The target was a Tol-pal system-associated acyl-CoA thioesterase from Acetobacteraceae: MATHKIRFRVYYEDTDAGGIVYHARYLGFAERARSEAMRDADASVTELLNDFGLAFVVRQASIRYRSPLRLDDEMEIETALEAMTPTRLKLQQTVRNFSKGNETAVVIDVELACLSAETMKPAKIPPRWCDAVRKLEAGEV

The starting design was a 64-residue minibinder: GSKYKIESSKDPNGYLIVDVYDENGVLVLRLKIEKKPDEVKVDIIFNGPLTIKEIEEILKLVLQ

Predicted starting complex, target first:
């Protein structure tokens, strides 16, 4: 599987009063992970916005919470492409607890739409960003 | 108070459905929550573009 991996540490700001990462926070970590995947492929989200007036926006998400991360845990987020159309991306982002044997903690299936930032209407993903996303494809079928 | 109005219900299979509306009565997102012994699954459909920060804000209200 050809995927992107990045690590984040859990800090106080990420946790609730019980000391675990609050449920919604994983969407923020996931957004950072996919933004860094695109940057690493020389196709940053800021270039997409500034040079093309386009942005990726979340349209659907399916999140499976299996186990919590806690203060000072380090997570590894693996981002993989599941499907792409001219205007949409489907990604699977797997959050593993690197501090605890890299066990799978949260699985996020996210669908993104490419939109014009000015009109908020669907727009085609430019070729350079399509190429960047394809680098996240699983290996040979 | 909150600028969002939250309504919950059950679907025919007993899953918790949460609808979130803005101050104009427009649906901004819908959640379906399925609790299992070893995982909680949350499906979210967004009705309009929201930033991740806005989504986190809403989900803190709903998943509390």
């Amino acid at each position: 599987m050809a995927t992107h991996k990045i690590r984040f540490r859990v800090y106080y700001e990420d946790t609730d009063a019980g000391g675990i990462v609050y449920h919604a926070r994983y969407l923020g970590f996931a957004e950072r992970a996919r933004s860094e995947a695109m940057r690493d492929a020389d196709a940053s989200v800021t270039e997409l916005l500034n040079d093309f007036g386009l942005a990726f926006v979340v349209r659907q998400a399916s999140i499976r919470y299996r186990s919590p991360l806690r203060l000072d845990d380090e997570m590894e987020i693996e981002t993989a492409l599941e499907a792409m159309t001219p205007t949409r991306l489907k990604l699977q982002q797997t959050v593993r607890n690197f501090s605890k044997g890299n066990e799978t903690a949260v699985v996020i299936d996210v669908e993104l739409a490419c939109l014009s930032a000015e009109t908020m209407k669907p727009a085609k993903i430019p070729p350079r960003w399509c190429d960047a996303v394809r680098k996240l494809e699983a290996g040979e079928v | 108070g909150s600028k969002y109005k939250i309504e919950s219900s059950k679907d025919p299979n007993g899953y918790l459905i949460v609808d979130v509306y803005d101050e104009n009565g427009v649906l901004v997102l819908r959640l379906k929550i399925e609790k299992k012994p070893d995982e909680v699954k949350v499906d979210i459909i967004f009705n309009g573009p929201l930033t991740i920060k806005e989504i986190e804000e809403i989900l803190k209200l709903v998943l509390q």

The site had two parts. The binder's fourth strand paired with a target strand running from Val58 to Tyr65, making backbone hydrogen bonds to Arg59, Ala61, Ile63 and Tyr65. Alongside it, the binder's helix lay against the target's Tyr22 and the helix that follows, including Ala24, Arg25 and Glu31. Every structure and every effect on binding described here was computed, and none was measured. Each variant was built on, and compared with, the best design up to that point, the parent sequence.

When G48P/L59F was modeled, the complex was destabilized. On the binder's helix, Phe59 kept the leucine's contact with target Ala24 and added His23. Loop position 48 had no steady target contact as either residue, but neighboring Pro49 lost target Met120. A stiffer loop or the bulkier ring could have been responsible.

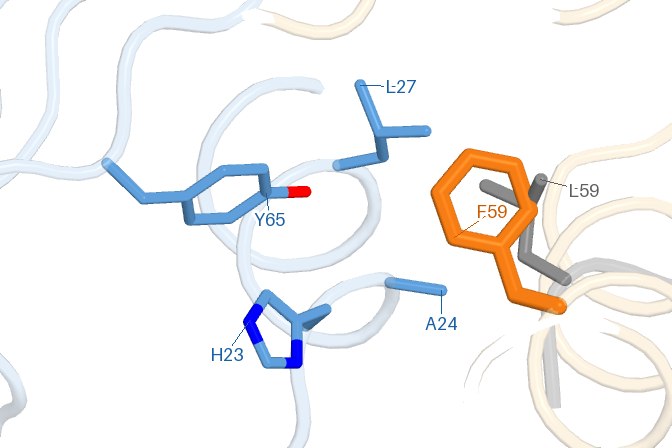
L59F beside target His23, Ala24, Leu27 and Tyr65, with the old side chain in gray, the new one in orange and target residues in blue. In every panel, a dashed line is a polar contact in that particular model; some don't hold up in repeat predictions, and the text doesn't count them.

The binder carrying F46I was predicted to outperform the parent sequence, and it became the new parent. At this position on the pairing strand, isoleucine kept the packing on target Val58 and Arg59 and the backbone bond to Arg59, but gave up Gln60. Binder Ile44 now packed on target Ala61 and binder Glu56 bonded to the backbone of target Gly28, although Pro49 lost target Val57. The smaller, β-branched side chain, well suited to a strand, probably let the binder seat better.

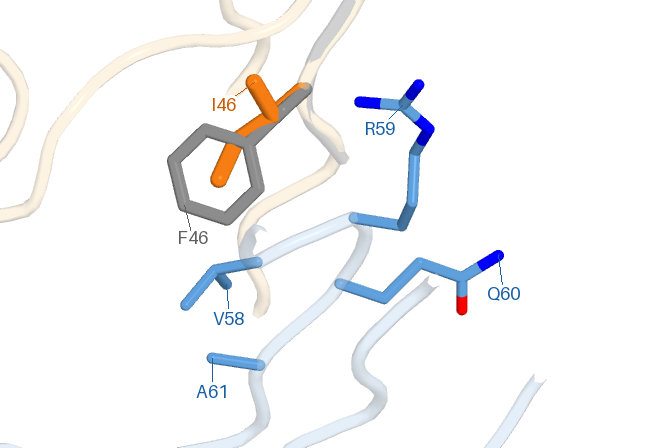
F46I beside target Val58, Arg59, Gln60 and Ala61.

Introducing P49Q/E56K was expected to weaken binding. Gln49 touched target Met120 from the loop, as proline had. On the helix, Lys56 still packed on target Ala24, but it lost the bond to Gly28 and replaced a salt bridge to Arg25 with a nearby like charge. Repulsion was the likeliest cause, though the substitutions were not separated.

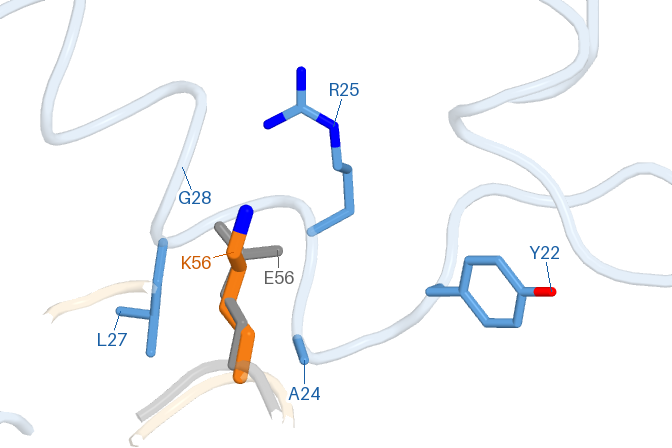
E56K near target Ala24, Arg25 and Gly28.

Modeling P49E/I52V left the stability of the complex about unchanged. Glu49 retained target Met120, while Val52, on the helix, kept target Glu31 and added Leu27. The loop contact apparently did not require proline.

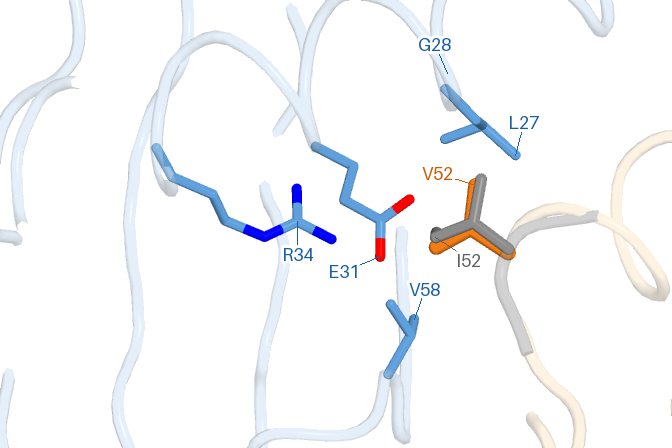
I52V near target Leu27, Glu31 and Val58.

The I45D/I46V variant matched the parent sequence in predicted binding. Strand position 45 only grazed the target, at Arg59 before and at Arg59 and Gln60 afterward. Val46 reproduced the isoleucine's contacts, and binder Ile52 picked up target Val58. A second compact, β-branched residue therefore seemed acceptable at 46.

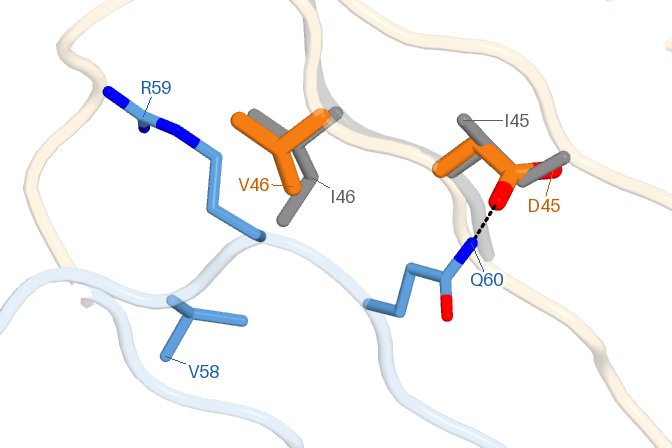
I45D/I46V beside target Val58, Arg59 and Gln60.

With P12K/V40L, binding was predicted to stay about the same. Loop position 12 made no lasting contact before or after. On the pairing strand, Leu40 kept the backbone bond to target Tyr65 and reached far enough to pack on His23 and Tyr65, but this brought the pair no net gain.

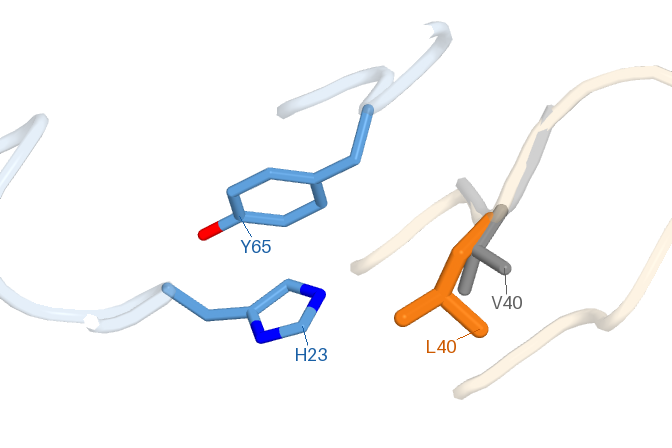
V40L beside target His23 and Tyr65.

When E56V/K60R was modeled, the complex was essentially unaffected. Both positions lay on the helix, where Arg60 packed on target Tyr22 as lysine had. Val56 kept target Ala24 but gave up the salt bridge to Arg25 and the bond to Gly28, suggesting that these polar contacts were dispensable. Exposed salt bridges often contribute little because they compete with water.

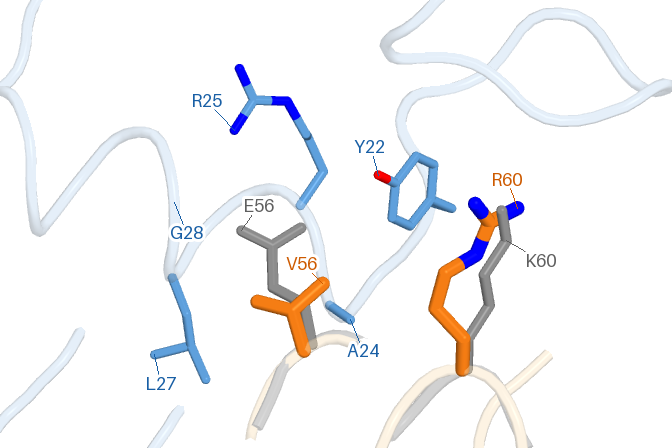
E56V/K60R near target Tyr22, Ala24, Arg25 and Gly28.

The binder carrying V40I/I46W fell short of the parent sequence in predicted binding. Ile40 added packing on target Tyr65. Trp46 spread across target Val58, Arg59, Gln60 and Ala61, while binder Ile44 lost its packing on Ala61. The large ring may have crowded out its neighbor, echoing the earlier disadvantage of phenylalanine.

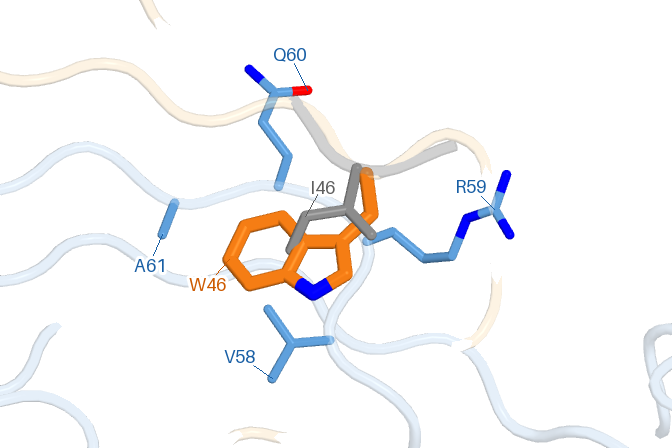
I46W beside target Val58, Arg59, Gln60 and Ala61.

Introducing E56M/K60S was predicted to improve binding, and both substitutions were carried forward. Met56 traded the glutamate's polar bonds for packing across target Ala24, Arg25, Leu27 and Gly28. Ser60 let go of target Tyr22 and only brushed Ala24. A flexible, nonpolar chain plausibly fitted the shallow surface left by the target's alanine and glycine, although removing the lysine may also have helped.

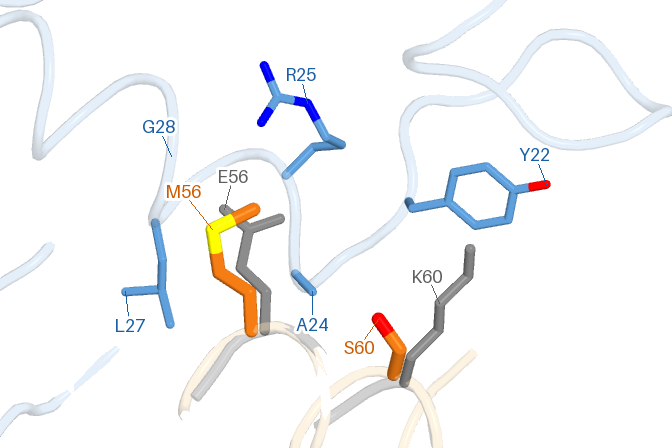
E56M/K60S near target Tyr22, Ala24, Arg25, Leu27 and Gly28.

In the model, V42L/I46D destabilized the complex. On the strand, Leu42 added packing on target Ile63 to the valine's contact with Tyr65, and helix residue Leu59 gained target Leu27. Asp46 hydrogen-bonded to target Arg59 but lost Val58, and a backbone bond that binder Gly48 made to Arg59 in the parent disappeared. Placing a charge beside nonpolar Val58 was a plausible cost, though Leu42 could have contributed.

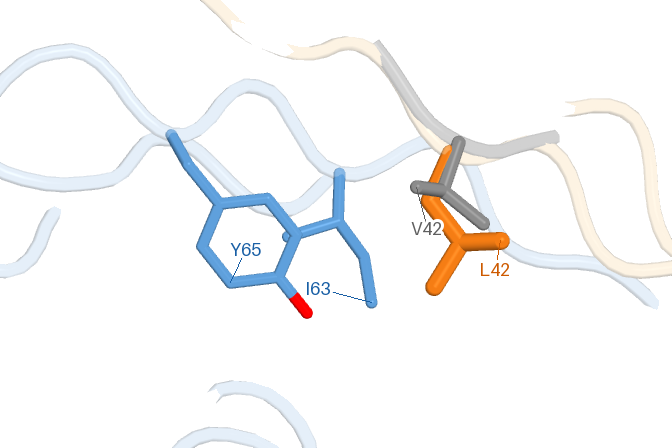
V42L beside target Ile63 and Tyr65.

The I46F variant, which restored the original residue, was predicted to underperform the parent sequence. The ring regained target Gln60, and binder Leu59 reached target Leu27. However, binder Gly48 lost its bond to target Arg59, and binder Ile55 lost its packing on target Val58. This lone substitution showed that the modeled preference for isoleucine held on the altered helix too.

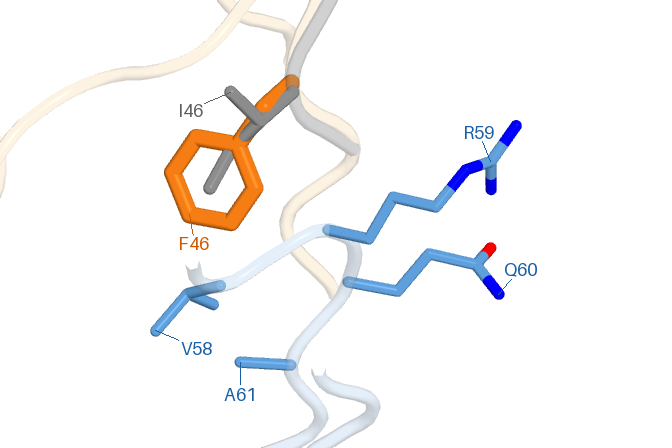
I46F beside target Val58, Arg59, Gln60 and Ala61.

With D43E/I44T, binding was expected to weaken. In the middle of the strand, the longer Glu43 lost the aspartate's hydrogen bond to target Ser62 and made only glancing contact. Thr44 kept the backbone bond to target Ala61 but no longer packed on it. Either the missing bond or the more polar residue at 44 could have explained the result.

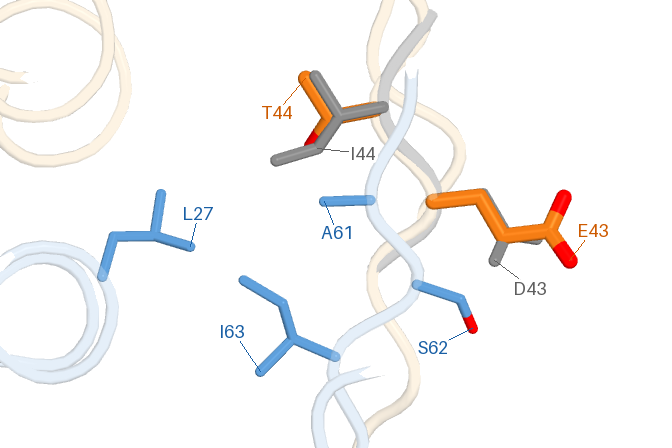
D43E/I44T near target Leu27, Ala61, Ser62 and Ile63.

When I52H/M56W was modeled, the complex became less stable. His52 packed on target Glu31 as isoleucine had. Trp56 retained only target Ala24 from the methionine's broad patch, and binder Ile55 lost target Val58. The rigid indole probably could not follow the helix surface, although the histidine's share remained unknown.

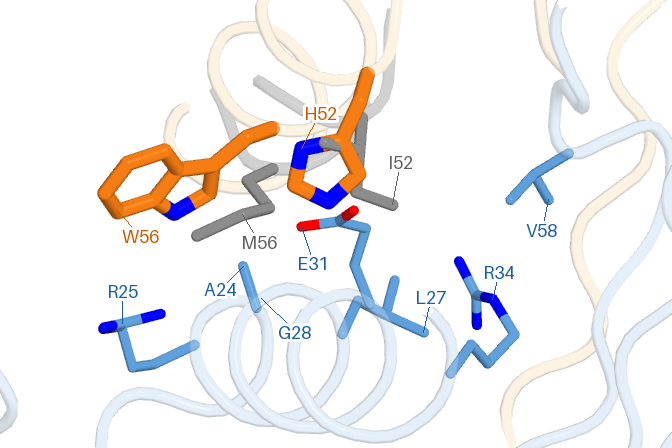
I52H/M56W near target Ala24, Arg25, Leu27, Gly28 and Glu31.

The binder carrying K41A/I44V was predicted to perform much like the parent sequence. Ala41 reduced the lysine's packing on target Arg64 to a light touch, so that strand contact seemed expendable. Val44 preserved both the backbone bond and the packing on target Ala61. Since valine is close to threonine in shape, this hinted that nonpolar character mattered more than length at 44.

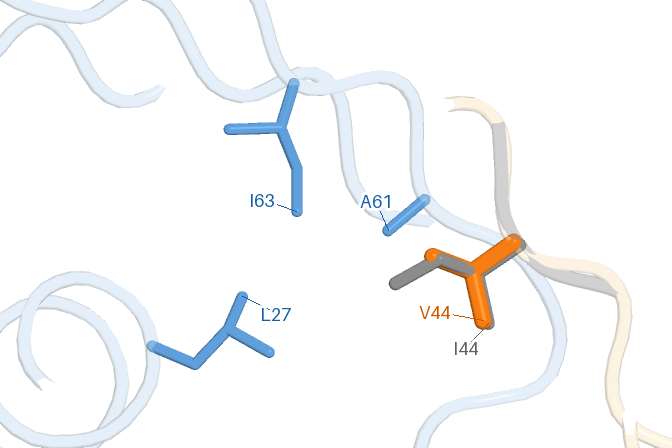
I44V near target Leu27, Ala61 and Ile63.

Introducing I44M/I46F lowered predicted binding. Met44 kept its backbone bond but shifted its packing from target Ala61 to Leu27 and Ile63, while binder Met56 lost Leu27. Phe46 again touched target Gln60, and binder Gly48 again lost its bond to Arg59. Phenylalanine had been unfavorable alone, so it may have been enough to account for this.

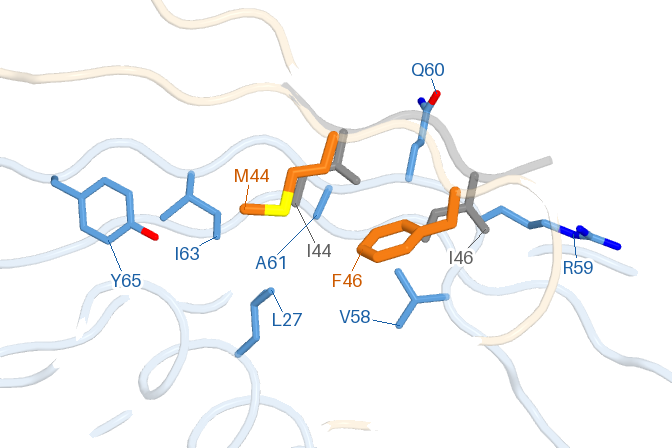
I44M/I46F near target Leu27, Val58, Arg59, Gln60, Ala61 and Ile63.

Modeling E39L/D43N made little difference to the complex. Near the start of the strand, Leu39 still packed on target Arg64 and Arg66 without the salt bridge to Arg66, and binder Lys41 came away from Arg64. Asn43 kept the hydrogen bond to target Ser62. Neither negative charge appeared necessary.

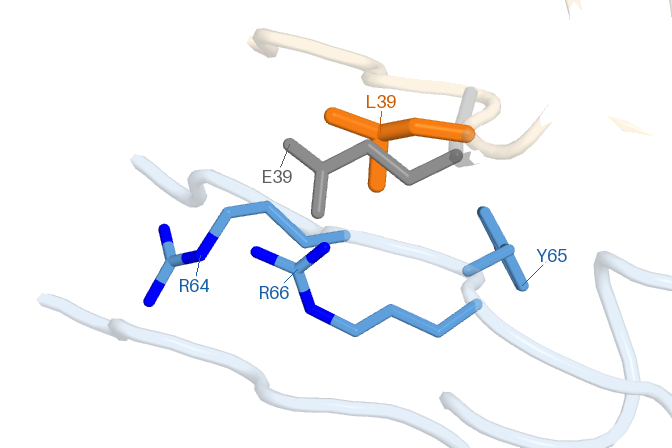
E39L beside target Arg64, Tyr65 and Arg66.

The E39P variant was predicted to bind far more weakly than the parent sequence. Pro39 packed on target Tyr65 and Arg66, losing Arg64 and the salt bridge, while binder Leu59 gained target Leu27. Leucine had lacked that salt bridge too, so the contacts alone did not explain so large a drop. Proline has no amide hydrogen and restricts the backbone, and it probably disturbed the pairing strand.

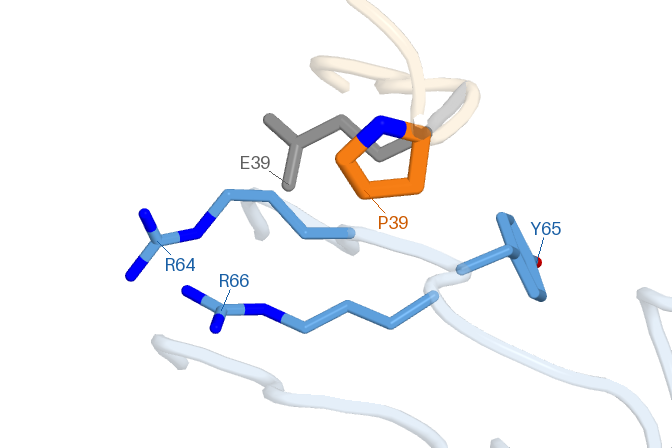
E39P beside target Arg64, Tyr65 and Arg66.

With D43N/I44M, predicted binding stayed about level. Asn43 again bonded to target Ser62, and Met44 this time kept the packing on target Ala61, although binder Ile55 lost target Val58. The tolerance for methionine here supported the view that Phe46 had been the problem in I44M/I46F.

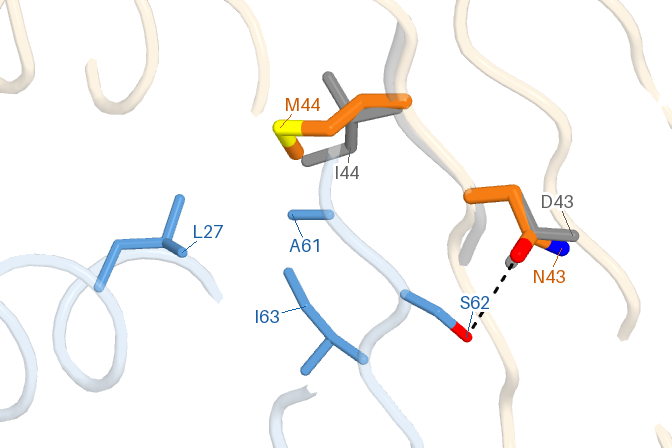
D43N/I44M near target Leu27, Ala61, Ser62 and Ile63.

When I6L/V40L was modeled, the complex was stabilized, and both substitutions were kept. Position 6, on the binder's first strand, had no steady target contact as either residue. Leu40 again added packing on target His23 and Tyr65 to its backbone bond. Those same contacts had brought no gain alongside P12K in an earlier parent, so they did not fully explain the result. Leu6 might have acted through the binder's fold, or the benefit might have depended on the other substitutions present.

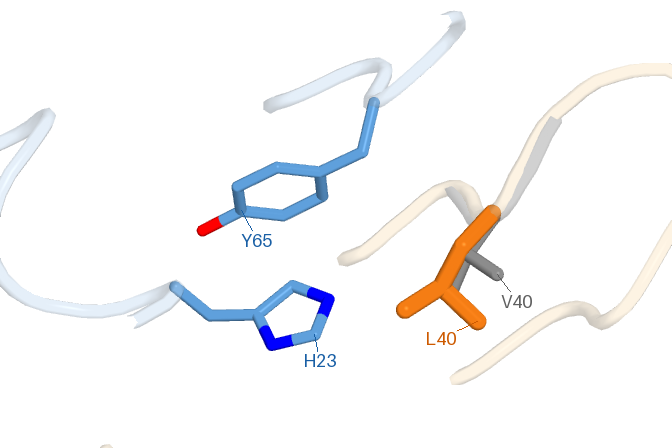
V40L beside target His23 and Tyr65.

That variant, carrying I6L/V40L/F46I/E56M/K60S, was the best overall, with a confidently modeled interface and predicted binding far better than that of the starting design: GSKYKLESSKDPNGYLIVDVYDENGVLVLRLKIEKKPDELKVDIIINGPLTIKEIMEILSLVLQ

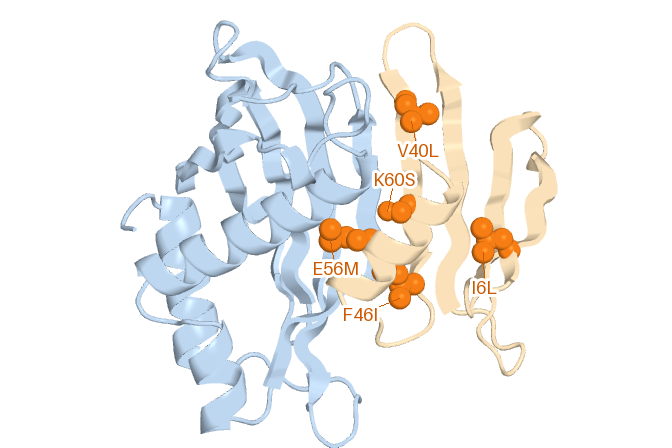
The whole final complex, with the target in pale blue, the binder in pale orange and side chains that differ from the start as orange spheres.

Taken together, the predictions favored an undistorted binder strand, with the backbone at 40, 42, 44 and 46 paired to target Tyr65, Ile63, Ala61 and Arg59, and Gly48 adding a further bond to Arg59. The clearest side-chain preference was at 46, for isoleucine, or apparently valine, against target Val58. Position 44 accepted isoleucine, valine or methionine, and 43 suited aspartate or asparagine, both of which bonded to target Ser62. Leucine at 40 covered target His23 and Tyr65, though its own benefit was never isolated.

On the binder's helix, the favored arrangement was a flexible, nonpolar methionine at 56, across target Ala24, Arg25, Leu27 and Gly28, together with serine at 60 and aliphatic residues at 52, 55 and 59. In the final model, the binder's tail completed the interface, with Leu63 on target His23 and Gln64 contacting Asp16, Tyr22 and His23.

The predictions argued most strongly against proline at 39, and plainly against phenylalanine at 46. Less certainly, because they came in pairs, they disfavored tryptophan or aspartate at 46, lysine or tryptophan at 56, and the combinations G48P/L59F and D43E/I44T. The salt bridges to target Arg25 and Arg66 appeared optional, and well-fitted nonpolar side chains generally fared better than large rings, even rings that touched more of the target.